Researcher: The target is the nitrogen regulatory protein P-II, from bacteria.
Target sequence: MKAVMIVYNHGITEEVDEALEKLSIRGFTRFINVHGQGSDKGEPHLGTHIWPSQNAVVLTVIEDDKVDPLLEEVRQINREAEEQGIHAFVWNIEKTV
Starting binder sequence: GAKAVLRKLMQIANDAISDSYYRDSVIFFIQKASKRIKEDRSEEGFEKQLKIFLDHVAKKLPNHPGLGELLKEFAKAFKELYKEILKQ

Co-folded model of the target and the binder:
């Protein structure tokens, strides 16, 4: 099993929820009102965003075969947000209850 | 160029929308519309994406004071963006 953490601008919550639903991922925890500061290698021609960002975080533990499909959904959202809206991190779960 | 007009669009949203959730949702749709207009530069494609964007703003901000003027401002700036994209 893998843990996936998705950190995203709260304005795209509906898009993240749609991705989770599409993959039948029903078990997750959402952290809301998370303060974020972007690492601004953002597009030079768009500049960096200059206002504070409020983020949300989804943490889910899923079967290995759902990981790549979920990351592809995140990549799709990220392509539309020009690298500003969403990141995902994946690691192994050794033990769980 | 197109970058400057895209920043103008984001600035319109930042100036007009105080709630960060609705503002950031609108900014995401500005980016989405811009990308789709670059992918389909036809006049029909542009008008489709503009309509999708304006409908999103109206849905998110149904009671916004001066919504009609805000929509006109967005439409004007998107027409400027389209002209810049066509130069690329």
């Amino acid at each position: 099993m893998k843990a996936v953490m998705i950190v995203y601008n709260h304005g795209i919550t509906e898009e993240v929820d749609e991705a989770l639903e599409k993959l039948s991922i029903r078990g997750f925890t959402r952290f809301i009102n998370v303060h974020g500061q972007g690492s601004d290698k953002g597009e030079p021609h768009l500049g960096t965003h200059i206002w504070p960002s409020q983020n949300a975080v989804v943490l889910t533990v899923i079967e290995d075969d759902k990981v790549d499909p979920l990351l592809e959904e995140v990549r799709q959202i990220n392509r539309e947000a020009e690298e500003q809206g969403i990141h995902a991190f994946v690691w192994n779960i050794e033990k769980t209850v | 160029g197109a970058k400057a007009v895209l920043r103008k669009l984001m600035q319109i949203a930042n100036d007009a929308i105080s709630d960060s959730y609705y503002r950031d949702s609108v900014i995401f749709f500005i980016q989405k519309a811009s990308k789709r207009i670059k992918e389909d530069r036809s006049e029909e494609g542009f008008e489709k994406q503009l309509k999708i964007f304006l409908d999103h703003v109206a849905k998110k901000l149904p009671n916004h004071p001066g919504l009609g003027e805000l929509l006109k401002e967005f439409a004007k700036a998107f027409k400027e963006l389209y002209k810049e994209i066509l130069k690329q």

Modeller: Nobody has measured binding here: the structures and effects discussed all come from a structure prediction model.

Researcher: Start with Ser20→Ala, Phe28→Arg and Phe29→Met, all on binder helix 2. For predicted binding, is this mutant an upgrade or a downgrade?

Modeller: In the starting design, Ser20 hydrogen-bonds to target His10 and Gln54. Phe28 packs against target Ile12, Glu15, Ile77 and Ala81, while Phe29 only grazes Glu15. The prediction is a downgrade, and the starting design stays the best. The model finds no placement it trusts for the mutant, so there are no new contacts to read. Putting a charge where Phe28 met Ile12 and Ile77 is a likely cause, though the three substitutions can't be separated.

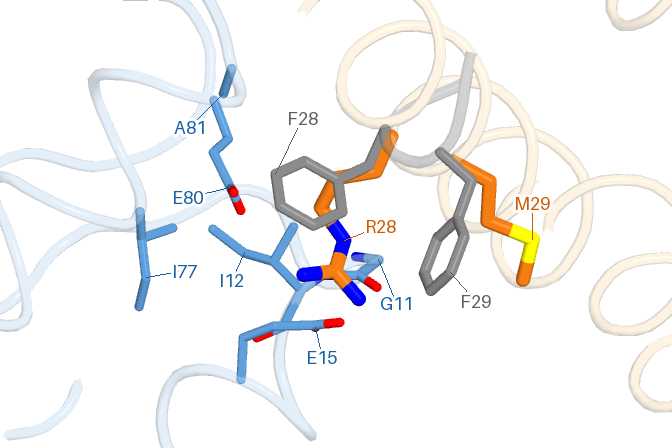
Phe28→Arg and Phe29→Met laid onto the earlier design's pose, old side chains gray and new ones orange, with target Gly11, Ile12, Glu15, Ile77, Glu80 and Ala81 in blue. The close-ups each come from a single predicted structure, whose polar contacts are dashed; the discussion ignores those that don't recur across predictions.

Researcher: Next, Arg7→Gln on helix 1, Asp24→Glu on helix 2 and Arg41→Lys in a loop. Assuming this mutant were built, would it be expected to beat the best design so far?

Modeller: Arg7 makes slight contact with target Leu46, Asp24 hydrogen-bonds to and packs on Asn9, and Arg41 has no steady contact. Probably not; the two are predicted to be about even, and the starting design is kept. Glu24 still packs on Asn9 but now hydrogen-bonds to Gln84, through both side chain and backbone. Both acids are polar and negatively charged, so one may simply stand in for the other.

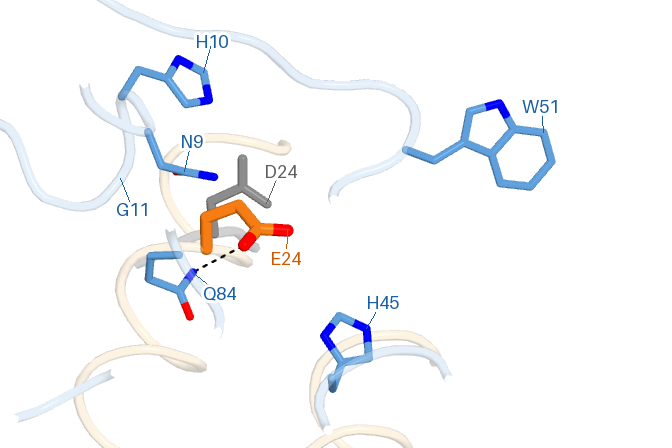
Asp24→Glu beside target Asn9, His10, Gly11, His45, Trp51 and Gln84.

Researcher: Now Lys3→Arg and Arg7→Gln on helix 1, with Lys35→Gly on helix 2. Does predicted binding drop?

Modeller: Lys3 has no steady target contact and Arg7 has only the slight one with Leu46. Lys35 lies along target Arg79 and Glu80. Yes, binding is predicted to drop, so this mutant is set aside. Its pose is too uncertain to give contacts. Glycine has no side chain to cover Glu80 and takes away a positive charge, which may contribute, but the trio was tested together.

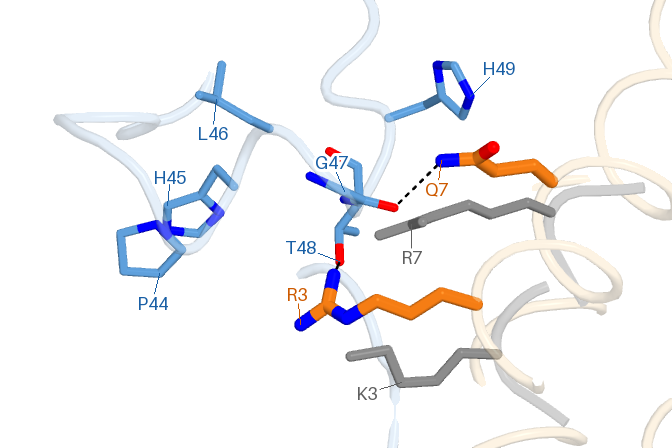
Lys3→Arg and Arg7→Gln near target Pro44, His45, Leu46, Gly47, Thr48 and His49.

Researcher: Take Leu6→Lys on helix 1, plus Val26→Ile and Lys32→Arg on helix 2. Would this damage the modelled interface?

Modeller: Leu6 and Val26 have no steady target contact, while Lys32 packs on target Glu80. No, binding is predicted to benefit, and all three substitutions are carried forward. Lys6 forms a salt bridge with Glu82, Arg32 keeps its packing on Glu80, and Ile26 still touches nothing. Elsewhere, Phe28's backbone and Gln31 each gain a hydrogen bond to Gln84, while Asp24 swaps its bond to Asn9 for packing on His10. The new pairing of opposite charges at position 6 is a plausible contributor, not a proven one.

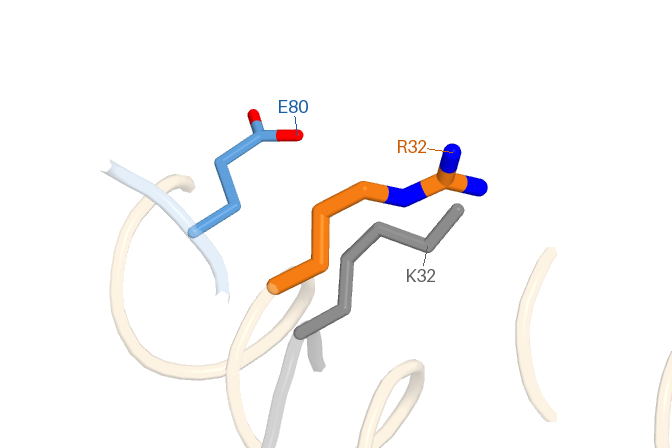
Lys32→Arg beside target Glu80.

Researcher: On that new best, Arg23→Gln, Ser25→Asp and Phe29→Leu, all on helix 2. Does this mutant improve the predicted complementarity?

Modeller: Arg23 has no steady contact, Ser25 packs on target Gly11, and Phe29 just reaches Glu15. No, binding is predicted to worsen by a large margin, and the best design so far is unchanged. The model can't settle the complex, so the new contacts are unknown. The binder loses a positive charge and gains a negative one while facing a target surface rich in glutamate, which may be unfavorable.

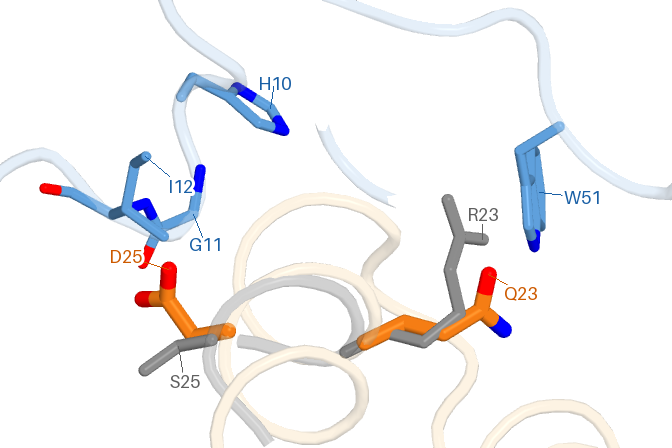
Arg23→Gln and Ser25→Asp laid onto the earlier design's pose, with target His10, Gly11, Ile12 and Trp51.

Researcher: What about Lys6→Glu on helix 1, with Asp24→Ile and Lys35→Ile on helix 2? How is it predicted to fare against the best design so far?

Modeller: Lys6 holds its salt bridge with Glu82. Asp24 packs on Asn9 and His10, hydrogen-bonds to His10, and reaches Gln84 through its backbone. Lys35 packs on Arg79 and Glu80. The mutant is predicted to fare far worse and is not carried forward. No reliable pose emerges. Glu6 would set like charges against each other at Glu82, a probable part of the loss, though the two isoleucines also remove polar groups.

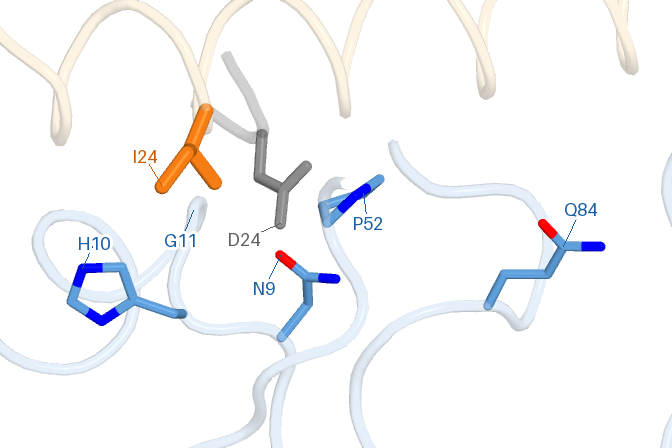
Asp24→Ile near target Asn9, His10, Gly11, Pro52 and Gln84.

Researcher: Try Tyr21→Phe, Arg23→Ile and Phe28→Tyr on helix 2. Upgrade or downgrade, by the prediction?

Modeller: Tyr21 packs on target His10 and Arg23 has no steady contact. Phe28 packs on Ile12, Glu15, Ile77, Glu80 and Ala81, and its backbone hydrogen-bonds to Gln84. It's a predicted downgrade, and a large one, so the best design so far stands. The mutant's interface can't be read with confidence. Tyrosine at 28 keeps the ring but brings a polar hydroxyl to a largely greasy contact, which may not suit it; the other two substitutions could matter as well.

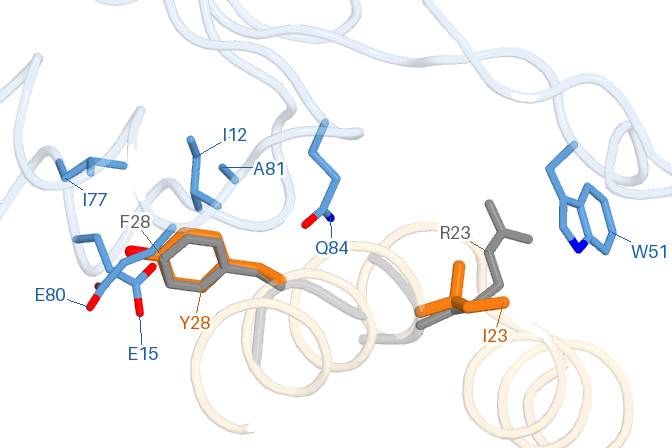
Phe28→Tyr and Arg23→Ile laid onto the earlier design's pose, with target Ile12, Glu15, Trp51, Ile77, Glu80, Ala81 and Gln84.

Researcher: Now three acids on helix 2: Tyr21→Asp, Ser25→Glu and Gln31→Glu. If it were built, would this mutant be expected to beat the best design so far?

Modeller: Tyr21 packs on His10 and Ser25 on Gly11. Gln31 packs on Ala81 and Glu83, and its side chain hydrogen-bonds to Glu83's backbone and to Gln84. Probably not; it is predicted to fall far short, and nothing is carried forward. The model offers no dependable arrangement. Three added negative charges, one of them beside Glu83, would likely repel this acidic surface, though their separate shares are unknown.

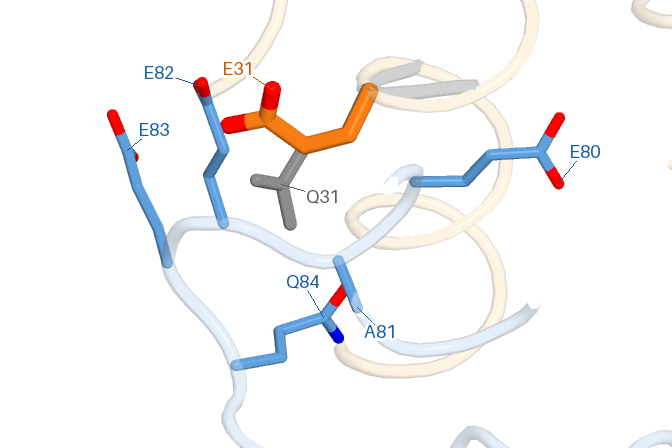
Gln31→Glu laid onto the earlier design's pose, with target Glu80, Ala81, Glu82, Glu83 and Gln84.

Researcher: Consider Asn14→Ala on helix 1, with Arg32→Met and Arg36→Asn on helix 2. Does predicted binding drop?

Modeller: Asn14 lightly touches target Trp51, Arg32 packs on Glu80, and Arg36 forms a salt bridge with that same glutamate. Yes, it is predicted to drop sharply, and the best design so far remains. Where the mutant would sit is unclear. Two positive charges facing Glu80 disappear together, which probably hurts, but the contacts can't rule out a role for Asn14.

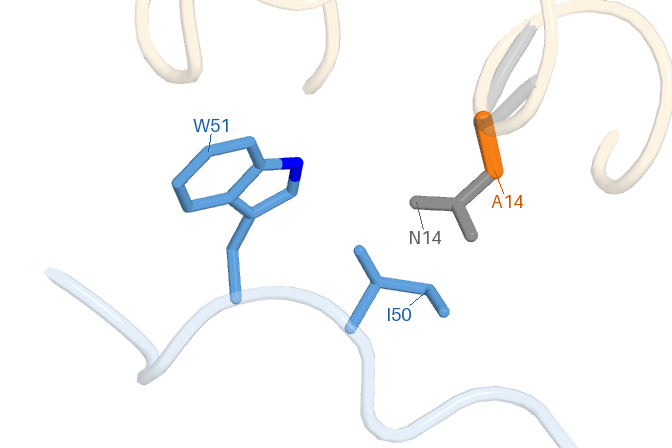
Asn14→Ala laid onto the earlier design's pose, with target Ile50 and Trp51.

Researcher: Arg7→Lys on helix 1, with Asp24→Gln and Phe28→Gln on helix 2. Would this be likely to damage the interface?

Modeller: Arg7 now has no steady contact. Asp24 engages Asn9, His10 and Gln84, while Phe28 packs into the patch formed by Ile12, Glu15, Ile77, Glu80 and Ala81. Yes, binding is predicted to suffer badly, so the mutant is dropped. There is no trustworthy pose to inspect. Replacing a greasy aromatic ring with a polar amide at 28 is a reasonable suspect, but Gln24 arrives in the same mutant.

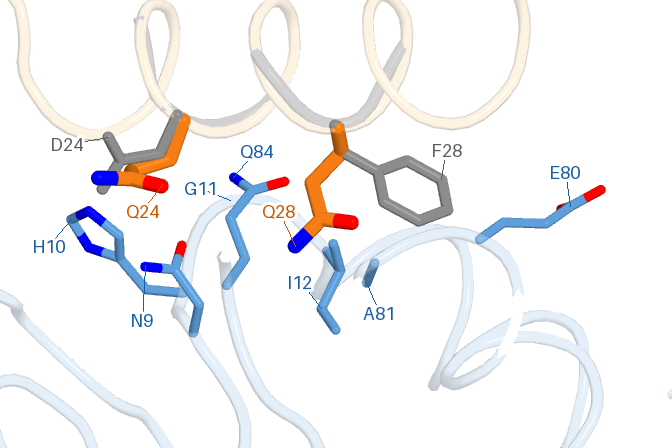
Asp24→Gln and Phe28→Gln laid onto the earlier design's pose, with target Asn9, His10, Gly11, Ile12, Glu80, Ala81 and Gln84.

Researcher: Ser20→Ala, Phe28→Tyr and Arg36→Val, all on helix 2. Does that improve the predicted fit?

Modeller: Ser20 hydrogen-bonds to His10 through both side chain and backbone, Phe28 fills the same patch as before, and Arg36 pairs with Glu80. No, binding is predicted to worsen greatly, and the best design so far holds. Again the model commits to no clear pose. Alanine can't make the side-chain hydrogen bond and valine can't make the salt bridge, so several losses may add up.

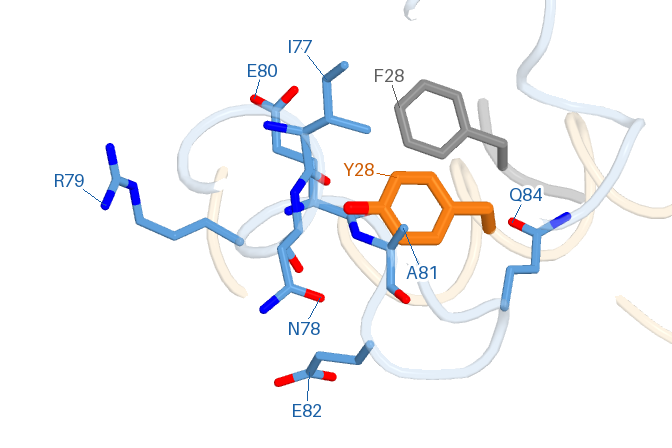
Phe28→Tyr laid onto the earlier design's pose, with target Ile77, Asn78, Arg79, Glu80, Ala81, Glu82 and Gln84.

Researcher: Met10→Lys on helix 1, with Asp24→Gln and Phe29→Lys on helix 2. How is this one predicted to fare?

Modeller: Met10 skims target Glu83, Asp24 engages Asn9, His10 and Gln84, and Phe29 brushes Glu15. It is predicted to fare far better, and all three substitutions are carried forward. Lys10 forms salt bridges with Glu82 and Glu83, and Lys29 with Glu15. Gln24 hydrogen-bonds to Asn9 and Gln84. A few other contacts shift: Arg32 gains a salt bridge with Glu80, while Lys35 leaves Arg79. Matching lysines to glutamates is the likeliest theme, though the three substitutions weren't separated.

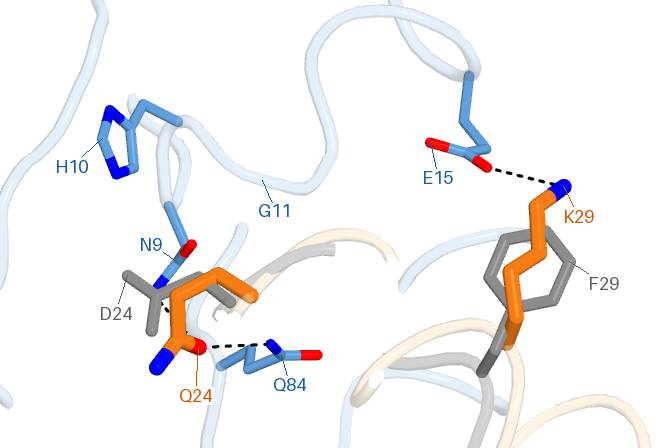
Asp24→Gln and Phe29→Lys beside target Asn9, His10, Gly11, Glu15 and Gln84.

Researcher: On this new best, Arg36→Ser on helix 2, Arg41→Lys in the loop and His56→Asp on helix 3. Upgrade or downgrade?

Modeller: Arg36 has its salt bridge with Glu80, Arg41 has no steady contact, and His56 slightly touches Glu14. Neither; it is predicted to be a sideways move, and the best design so far is kept. Ser36 touches nothing steadily, and Asp56 puts a negative charge near Glu14. Lys29 gains a salt bridge with Glu14, which may offset those changes.

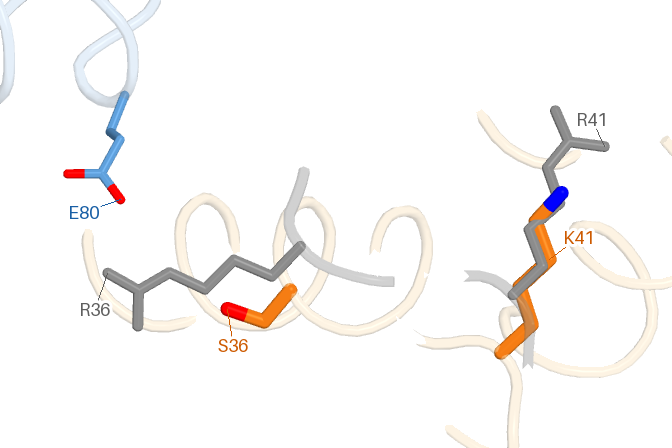
Arg36→Ser and Arg41→Lys, with target Glu80.

Researcher: Lys6→Leu on helix 1, Ile27→Asp on helix 2 and Arg41→Lys in the loop. Would this mutant be expected to win?

Modeller: Lys6 pairs with Glu82, Ile27 barely meets Gln84, and Arg41 is free of steady contact. Probably not; it is predicted to fall far short, and the best design so far stays. Leu6 loses the salt bridge, and Asp27 still only skims Gln84. Lys10 also loses Glu82, and Gln24 and Gln31 each lose a hydrogen bond, despite new salt bridges from Lys29 to Glu14 and Arg32 to Glu15. Losing a positive charge and adding a negative one probably suits this acidic surface poorly.

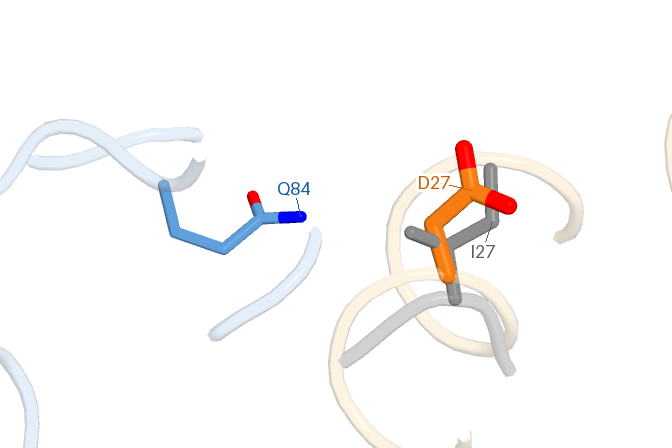
Ile27→Asp beside target Gln84.

Researcher: Arg7→Gln on helix 1, Arg41→Lys in the loop and His56→Asp on helix 3. Does predicted binding drop?

Modeller: Arg7 and Arg41 have no steady contact, and His56 just touches Glu14. No, it is predicted to climb, and all three substitutions are carried forward. Gln7 and Lys41 still touch nothing steadily. Asp56 sits near the like-charged Glu14, while Lys29 gains a salt bridge with Glu14. The contacts don't fully explain the gain, since the sideways mutant with Arg36→Ser showed the same changes at 41, 56 and 29. Retaining Arg36 may be part of the difference, as may Gln7.

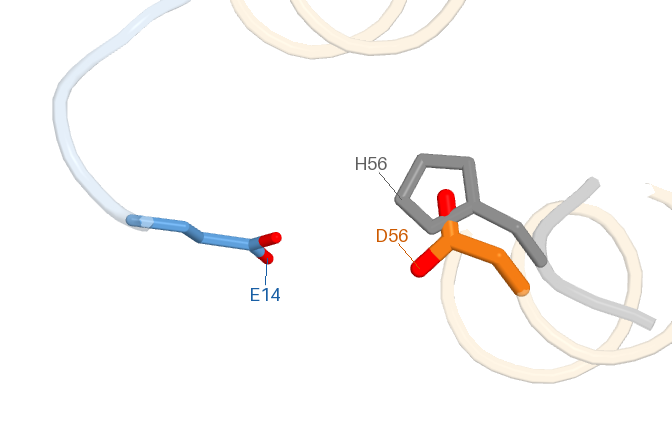
His56→Asp near target Glu14.

Researcher: Asp15→Asn on helix 1, Ser18→Lys in a loop and Lys72→Glu on helix 4. Would this be likely to damage the interface?

Modeller: None of the three has a steady target contact. No, binding is predicted to hold about level, so the best design so far is retained. The new residues don't reach the target either, which fits the small effect. Arg36 does lose its salt bridge with Glu80, without a clear predicted cost.

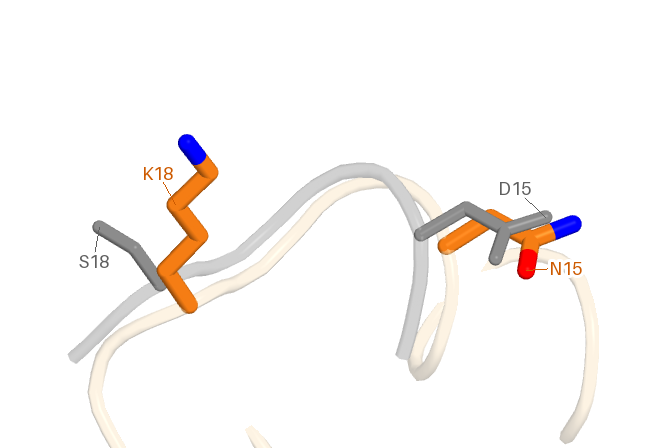
Asp15→Asn and Ser18→Lys, with no target residue close enough to be drawn.

Researcher: Which design is the overall best?

Modeller: The mutant that added Gln7, Lys41 and Asp56. It also carries Lys6, Lys10, Gln24, Ile26, Lys29 and Arg32, and is predicted to be far better than the starting design.
Final binder sequence: GAKAVKQKLKQIANDAISDSYYRQSIIFKIQRASKRIKEDKSEEGFEKQLKIFLDDVAKKLPNHPGLGELLKEFAKAFKELYKEILKQ

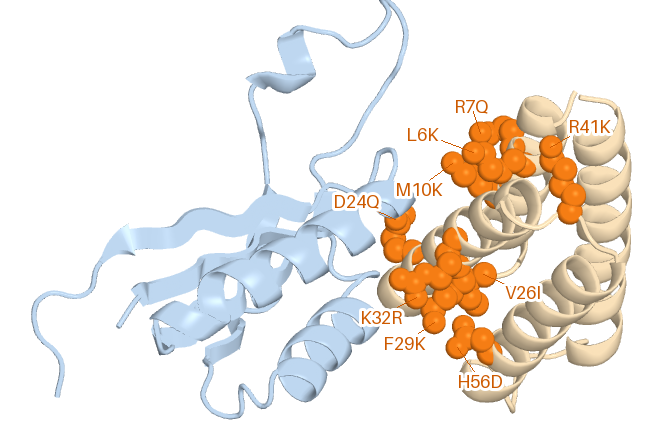
The whole final complex, target pale blue and binder pale orange, with side chains that differ from the start as orange spheres.

Researcher: So what does this target want from a binder?

Modeller: The predictions favor a positively charged binder face around one greasy anchor. Lysines at 6, 10 and 29 pair with target Glu82, Glu83, Glu14 and Glu15, and Lys60 also pairs with Glu14. Arg32 and Arg36 pair with Glu80, which Lys35 packs against. Arg36 looks less strict, since one mutant with serine there held level.

Keep phenylalanine at 28, against Ile12, Ile77 and Ala81: every mutant with arginine, tyrosine or glutamine there is predicted to lose, though always alongside other substitutions. Around His10, Gly11 and Gln84, polar or aromatic contacts from Ser20, Tyr21, Gln24, Ser25 and Gln31 are worth preserving. Position 24 accepts glutamate about equally, and glutamine appears in both a large gain and a large loss, so its neighbors matter.

Avoid adding acids at 6, 25 or 31, where each appears only in mutants predicted to be far worse. Asp56 warns against making that a blanket rule: it sits near Glu14 in the best design. Because substitutions were tested in threes, these are leanings for each position, not isolated effects.